The target is a Tudor domain-containing protein from an unclassified Brevundimonas.

Target sequence: MKIILALAAALTLGACATSQSGSAAPGALTWAAPDGAWVLAEWKDGAYYPGVLKRAGVGRYAVRFDDGTEAMVRPDQIRPYDWQPGARIACQVVEGRMDPVTVATLGPGTTDLGVIDDAGVAYTTTTGRCRAL

Starting minibinder: QQQQQRRVELEGYTFDYYYDPDGRLVIVFNAPLEELKRKLGGGDAKALSEFFKKIQKEIKKQQQ

Predicted starting complex, target first:
């Protein structure tokens, strides 16, 4: 099981000029997600990857990806984890290429997936080799 | 194993399978993709899941 997200240390843009929104209750998720829940988190490439939510204080969230790396995320960078049979996701075929697939099975391990591509080829893989479409 | 592609039959269809260099089980349907989709209720999630599990079970039997 090789690392796909070893680069998740992209915390700390340190933008001192961060604007504060005064209209909504920023820093809180708009949906219920308990500590330890699976989520989809936005990476710097704009795509969403699976990980485990960790609440890090008031309005502060982190996600631990499959390689164990944690990254701080904003509430608007977190979406519900919805990878169930029938879901459309993208999974690695070879290094550097991800193709769309349909989730067919989950398990037996927490990160194990069975998927089927658009050409009818099915294969086993892991969540860490996939991302949201 | 990788050196020899193996075959299973299920519900009147044949599937070839092998393990890739990363150890992933790869299953190839030996009929047109549209026919597979039609049999699986046009991609219905339960049908897909049940079919995948059946194929894996048949593969496991063959490897006993």
């Amino acid at each position: 099981m090789k690392i796909i997200l070893a680069l998740a240390a992209a915390l700390t843009l340190g933008a001192c000029a961060t604007s504060q929104s005064g209209s909504a209750a920023p820093g809180a998720l708009t949906w219920a997600a308990p500590d330890g829940a699976w989520v989809l988190a936005e990476w710097k490439d704009g795509a969403y990857y699976p990980g485990v939510l960790k609440r890090a204080g008031v309005g502060r969230y982190a996600v631990r990806f499959d390689d164990g790396t944690e990254a701080m995320v904003r509430p608007d960078q977190i979406r519900p984890y919805d990878w169930q049979p029938g879901a459309r996701i993208a999974c690695q075929v070879v290094e550097g290429r991800m193709d769309p697939v349909t989730v067919a099975t989950l398990g037996p391990g927490t990160t194990d997936l069975g998927v089927i591509d658009d050409a009818g080829v099915a294969y086993t893989t892991t969540t860490g080799r996939c991302r949201a479409l | 194993q990788q050196q020899q592609q193996r075959r299973v039959e299920l519900e009147g269809y044949t599937f070839d399978y092998y393990y890739d260099p990363d150890g992933r089980l790869v299953i190839v349907f030996n009929a047109p993709l549209e026919e597979l989709k039609r049999k699986l209720g046009g991609g219905d999630a339960k049908a897909l899941s049940e079919f995948f599990k059946k194929i894996q079970k048949e593969i496991k039997k063959q490897q006993q």

Every structure and every effect on binding described here is computed rather than measured.

Trial 1 makes F29K/A45D in the starting design, which is the first template, meaning the best design so far. Binder F29, in a loop, grazes target G120, and A45, in helix 2, rests on target P85. Would you expect a stronger or weaker binder?

Result: Much weaker, by prediction. The variant has no reliable placement on the target. Both mutations put a charge beside uncharged target residues, which may be costly, but their effects cannot be separated.

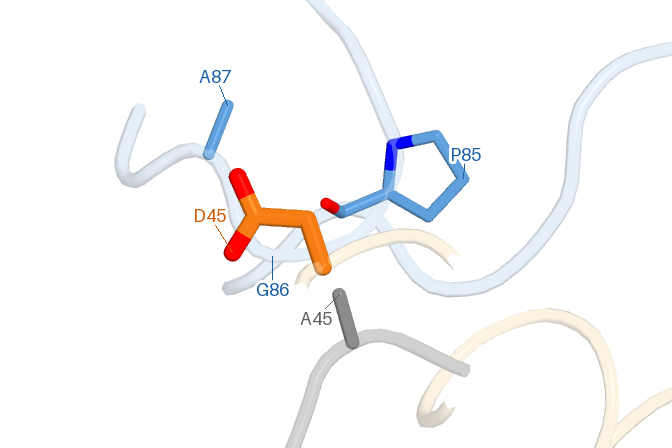
Binder A45D near target P85, G86 and A87, with the old side chain gray, the new one orange and target residues blue. Dashes in these pictures mark polar contacts in a single prediction; a bond that most other predictions lack is treated as absent in the text.

Trial 2 is S49F, in helix 2. The binder's serine lies against target P85 and hydrogen-bonds to the backbone of A104. What is the net effect on predicted binding?

Result: A large net loss, with no dependable bound structure. Phenylalanine cannot make the serine's hydrogen bond, and its ring is probably too big for the space.

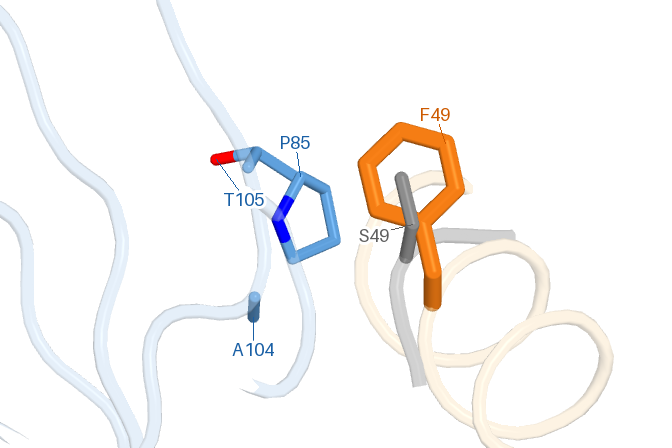
Binder S49F, overlaid on the earlier pose, with target P85, A104 and T105.

Trial 3 is L33K/S49T. Binder L33, in helix 1, touches target D118 and A119, while S49 meets P85 and A104. Is the variant predicted to bind more or less avidly?

Result: Less avidly, it seems, and its position is uncertain. Threonine keeps a hydroxyl but adds a methyl group that may crowd the site. Lysine might have paired with target D118, yet no benefit shows. Either mutation could be responsible.

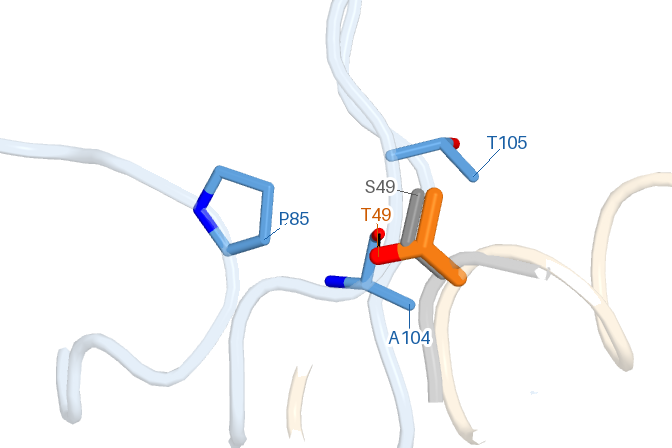
Binder S49T with target P85, A104 and T105.

Trial 4 is D22N/L48V. Binder D22, in a loop, forms a salt bridge with target R129, and L48, in helix 2, packs against target I116. What consequence does this have for modelled binding?

Result: Binding becomes much weaker, and no convincing complex emerges. Asparagine lacks the charge for the salt bridge, and valine is shorter than leucine and less suited to a helix. One or both changes may matter.

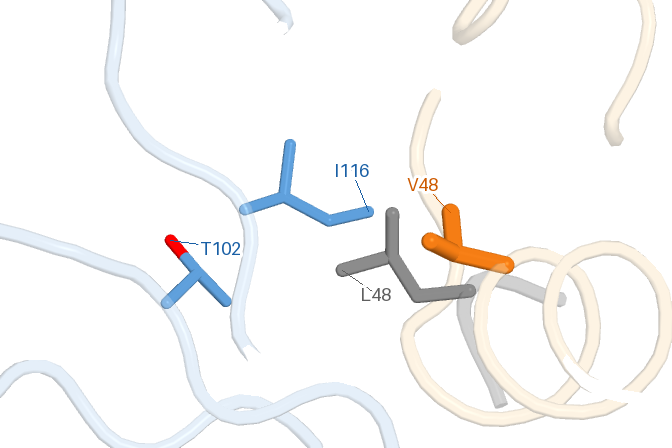
Binder L48V with target T102 and I116.

Trial 5 is L25R, in strand 3. The binder's leucine lies against target T124 and hydrogen-bonds to it through its backbone. Would the prediction be a stronger or weaker binder?

Result: Far weaker, without a settled pose. Arginine has the same backbone groups, so the likely trouble is a long, charged side chain where a nonpolar one supported the pairing of binder and target strands.

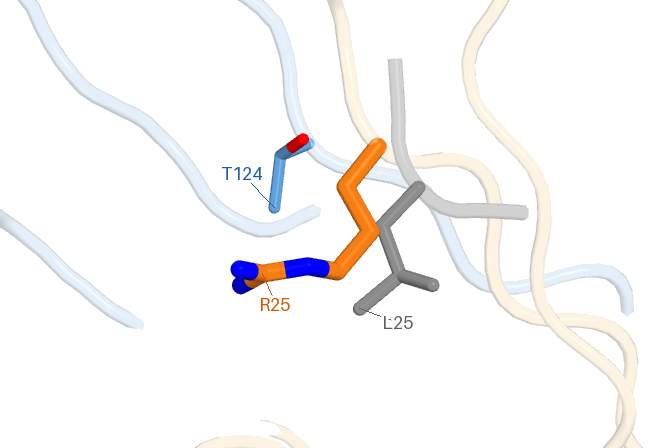
Binder L25R with target T124.

Trial 6 is Q3E, near the binder's N-terminus, where the glutamine has no lasting contact with the target. What is the net effect on computed binding?

Result: A net gain, and this variant becomes the template. The glutamate makes no lasting contact either, so the contacts do not explain the improvement.

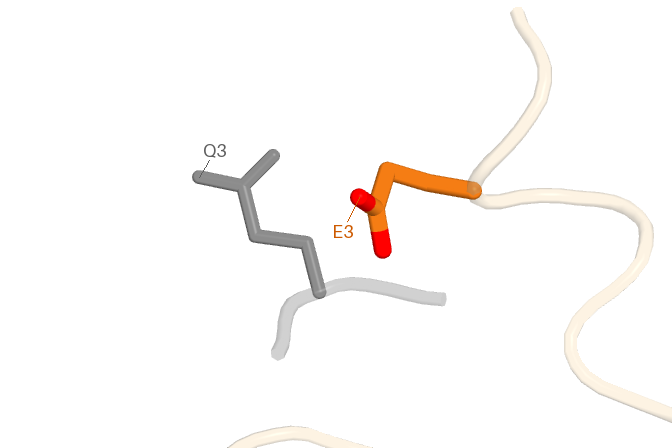
Binder Q3E, with the old binder overlaid on the new pose and no target residue close enough to draw.

Trial 7 is I27K, in strand 3. The binder's isoleucine pairs backbone to backbone with target A122 and also packs against it. Should the variant be expected to bind more or less avidly?

Result: Much less avidly, it seems, with no trustworthy docking. Isoleucine favors strands and suits a nonpolar neighbor like alanine, whereas lysine probably brings an unpaired charge into the seam between the proteins.

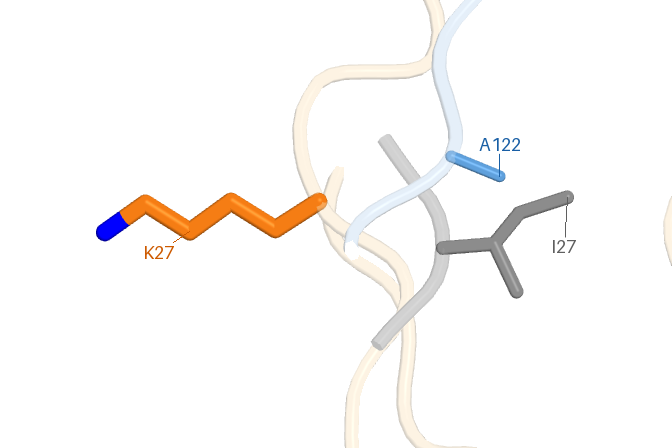
Binder I27K, overlaid on the earlier pose, with target A122.

Trial 8 is F29Y/F52Y. Binder F29 just reaches target G120, while F52, in helix 2, sits on a patch formed by target A104, T105, G114, I116 and A122. What consequence is predicted for binding?

Result: Binding becomes much weaker, and the binder cannot be placed with confidence. Each ring gains only a hydroxyl. Burying one in the largely nonpolar patch under position 52 is a plausible cause, though F29Y may contribute.

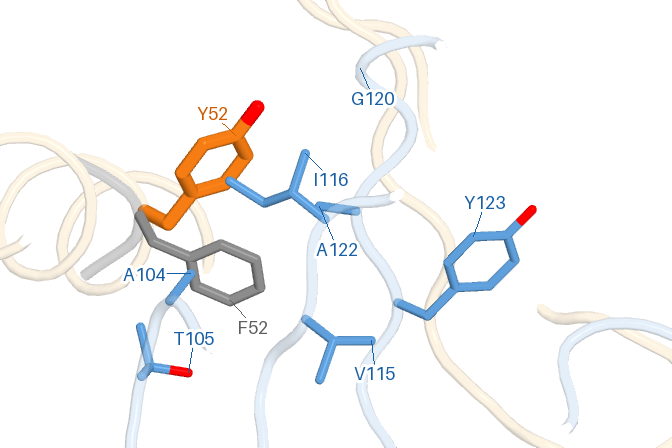
Binder F52Y with target A104, T105, I116, A122 and their neighbors.

Trial 9 is F52M/K53L. Binder F52 covers that same patch, and K53, next along the helix, leans on target T105. Would you call the modelled result a stronger or weaker binder?

Result: Much weaker, and the binding mode is unresolved. Flexible methionine may fill the patch less well than a flat ring, and leucine removes a long, charged side chain from its rim. The trial does not tell these apart.

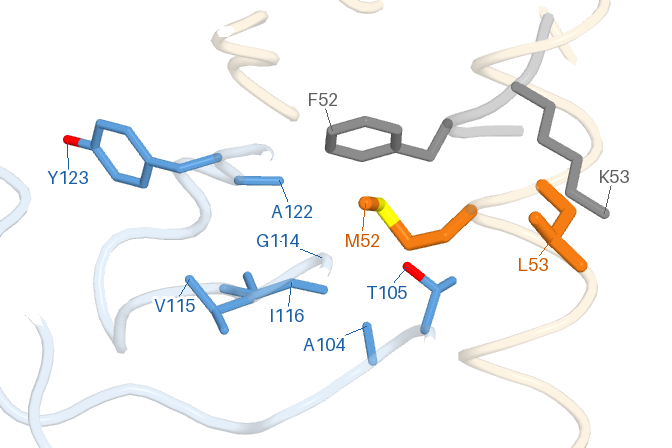
Binder F52M/K53L with target A104, T105, I116, A122 and their neighbors.

Trial 10 is L33D/K53P. In the current template, binder L33 touches target G120, and K53 touches T105. What is the net effect on predicted binding?

Result: A large net loss, with no credible pose. Aspartate may be repelled by target D117 and D118 nearby. Proline lacks the backbone NH that a helix needs and could distort helix 2 right beside F52.

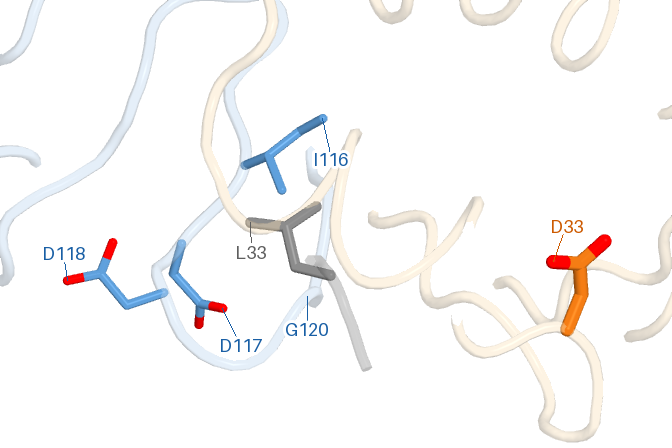
Binder L33D, overlaid on the earlier pose, with target I116, D117, D118 and G120.

Trial 11 is L33H/S49I. Binder L33 lies against target G120, and S49 contacts P85 and the backbone of A104. Does the variant bind more or less avidly in the prediction?

Result: Far less avidly, it seems, and again its placement is unreliable. Isoleucine adds bulk and removes the hydroxyl, which fits the idea that position 49 needs something small and polar. Histidine may also be a poor substitute for leucine.

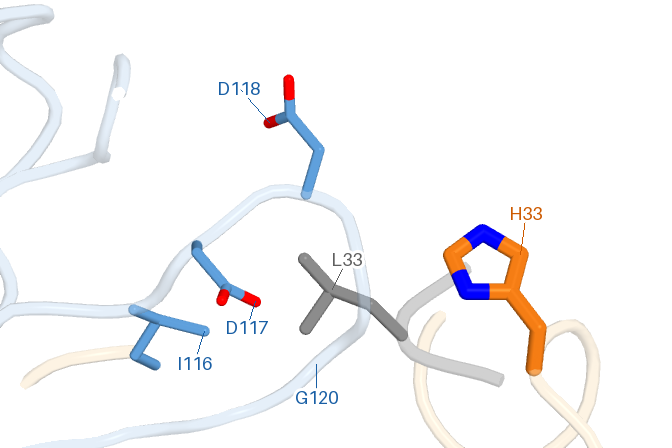
Binder L33H, overlaid on the earlier pose, with target I116, D117, D118 and G120.

Trial 12 is Q4E/A45N. Binder Q4 has no persistent target contact, and A45 rests on target P85. What consequence does the pair have for computed binding?

Result: Binding becomes stronger, and both mutations enter the template. E4 stays clear of the target, while N45 reaches G86 as well as P85. Binder F29 and L33 also gain backbone hydrogen bonds to target G120 and D118, respectively. A neutral amide may seat the helix better than alanine, though Q4E could share the credit.

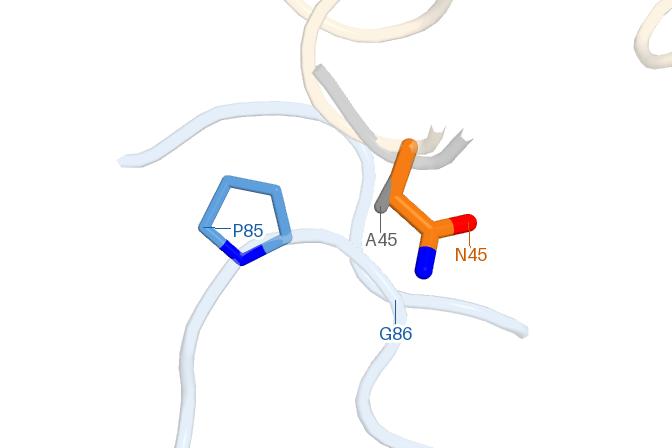
Binder A45N with target P85 and G86.

Trial 13 is I27E/F29E. Binder I27 pairs with the backbone of target A122. F29 now packs against target I116, G120 and A122, besides its backbone bond to G120. Would you expect a stronger or weaker binder?

Result: Much weaker, by prediction, with no well-defined complex. Glutamates are probably costly to bury on this nonpolar surface, especially with target D117 close by.

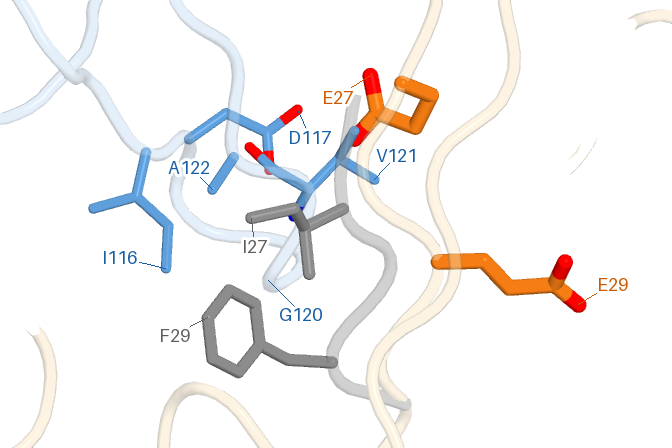
Binder I27E/F29E, overlaid on the earlier pose, with target I116, D117, G120, V121 and A122.

Trial 14 is F15Y/V28H. Binder F15, in strand 2, makes no regular contact with the target, and V28, in strand 3, only brushes target G120. What is the net effect on modelled binding?

Result: A net gain, so the template takes both mutations. H28 packs against target V121, binder L48 gains contact with A104, and Y15 remains off the interface. The longer reach of histidine may help, although an indirect effect of F15Y is also possible.

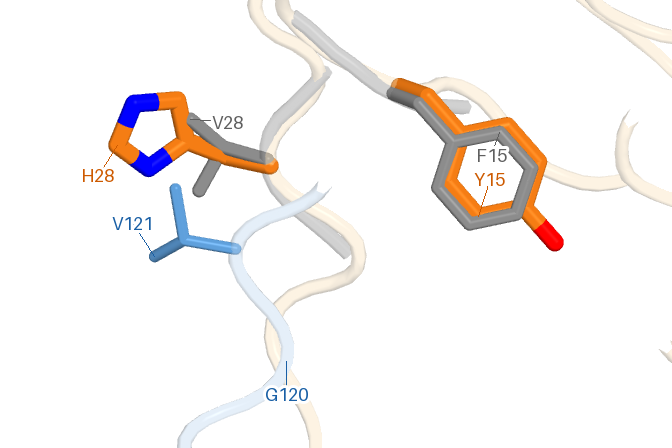
Binder F15Y/V28H with target G120 and V121.

Trial 15 is Q5R/A31E. Binder Q5 has no stable target contact, and A31, in a loop, skims target A119 and G120. Is the variant predicted to bind more or less avidly?

Result: Apparently neither; binding looks unchanged, and the template is kept. R5 finds no partner, and E31 skims the same residues. Both charges can probably stay in water.

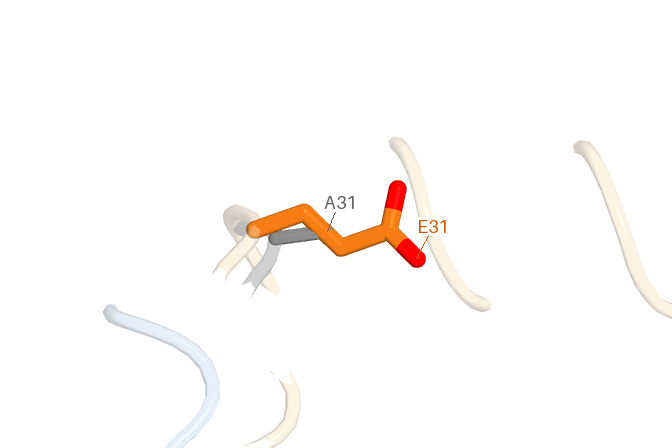
Binder A31E, with no target residue close enough to draw.

Trial 16 is Y19H/F51L. Neither binder residue, Y19 in strand 2 or F51 in helix 2, consistently touches the target. What consequence is expected for binding?

Result: None; predicted binding is about the same, and the template stands. The new residues also stay off the target. Binder R24 picks up contact with target Y123 while H28 loses V121, shifts that either offset each other or matter little.

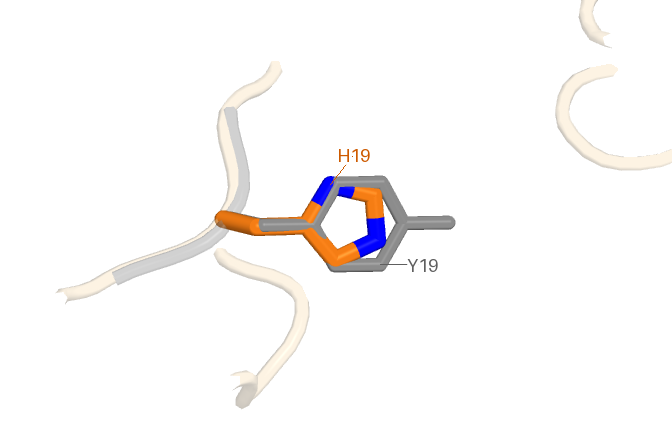
Binder Y19H, with no target residue near enough to show.

Trial 17 is P21K/Q56V. Binder P21, in a loop, has no lasting target contact, and Q56, in helix 2, lightly touches target T105 and T124. Would you call the computed result a stronger or weaker binder?

Result: Neither; it is comparable to the template, which is retained. K21 and V56 make no sustained target contact, while binder F52 gains one with T124. The glutamine's light touch probably contributes little.

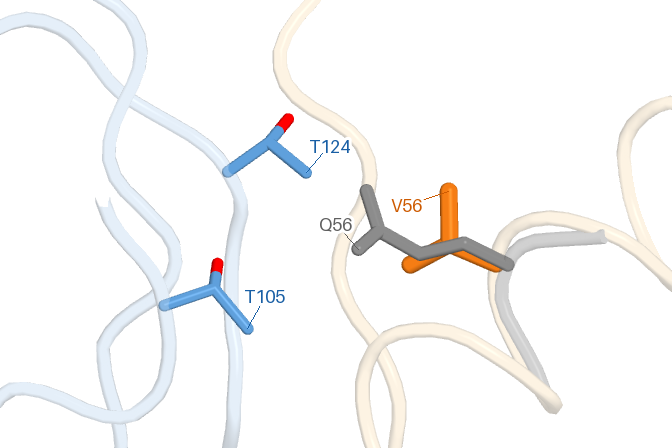
Binder Q56V with target T105 and T124.

Trial 18 is L25I/I27L, in strand 3. Binder L25 packs against target T124 and hydrogen-bonds to it, and I27 pairs with the backbone of A122. What is the net effect on predicted binding?

Result: A net loss. The new residues keep those interactions, and binder R24 even adds contact with target Y123, so the contacts do not account for it. Leucine and isoleucine branch at different carbons, which may alter packing along the strand or within the binder.

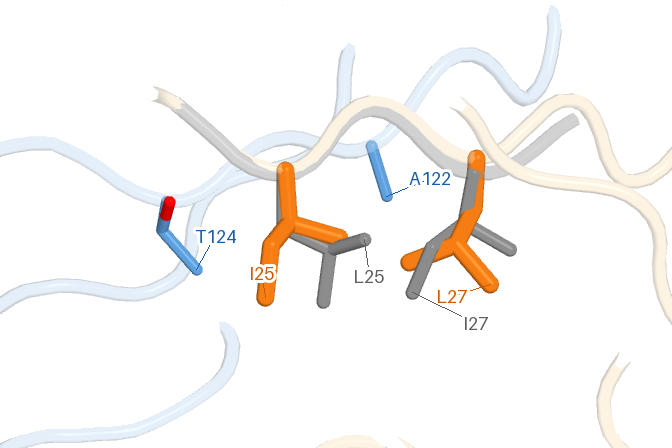
Binder L25I/I27L with target A122 and T124.

Trial 19 is H28L/K53R. Binder H28 lies against target V121, and K53 against T105. Is the variant expected to bind more or less avidly?

Result: Apparently neither; predicted binding looks unchanged, and the template stays. L28 still meets V121. R53 keeps T105 and adds a hydrogen bond to the backbone of target L106, while binder S49 loses contact with P85. Each replacement seems able to do its predecessor's job.

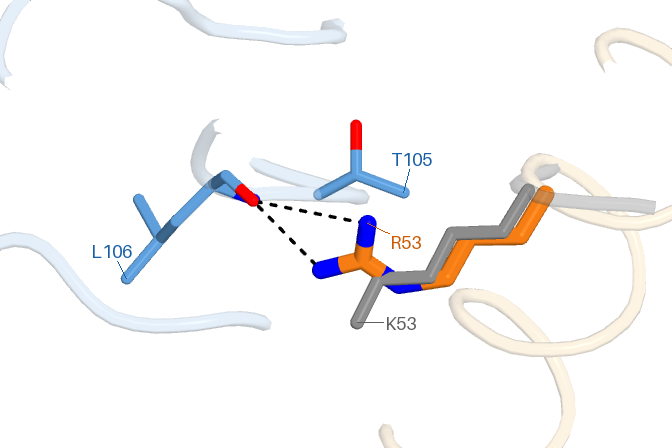
Binder K53R with target T105 and L106.

The best design overall comes from trial 14 and carries Q3E/Q4E/F15Y/V28H/A45N. It is predicted to bind far better than the starting design, with a confidently modelled interface.

Final sequence: QQEEQRRVELEGYTYDYYYDPDGRLVIHFNAPLEELKRKLGGGDNKALSEFFKKIQKEIKKQQQ

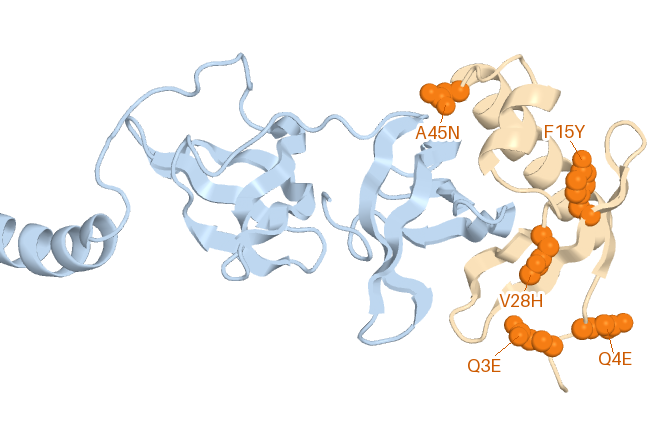
The final complex, with the target pale blue, the binder pale orange and side chains that differ from the start as orange spheres.

What does this target want from a binder? The predictions favor a strand that pairs with the target's backbone, with binder L25 opposite T124, I27 opposite A122 and the following loop residue, F29, opposite G120. They favor leucine, isoleucine and phenylalanine in that order, with histidine or leucine at position 28 to reach target V121. At one end, binder L33 packs against target T102, I116 and D118. At the other, binder D22 offers an acid to target R129, and R24 hydrogen-bonds to the backbone of Q92 and V93.

On helix 2, the predictions favor phenylalanine at 52 over target A104, T105, G114 and A122, supported by leucine at 48. They favor a small serine at 49 to bond with the backbone of target A104, a neutral asparagine at 45 beside P85 and G86, and lysine or arginine at 53 against T105. Many of these preferences rest on paired mutations and are therefore tentative.

The predictions argue against charges at binder positions 25, 27 and 29, extra bulk at 49, polar replacements for L33, substitutes for F52 and proline within helix 2. Even exchanging leucine and isoleucine along the strand carries a predicted cost. Positions with little or no target contact are more forgiving, and the modelled gain from Q3E shows that they can still matter.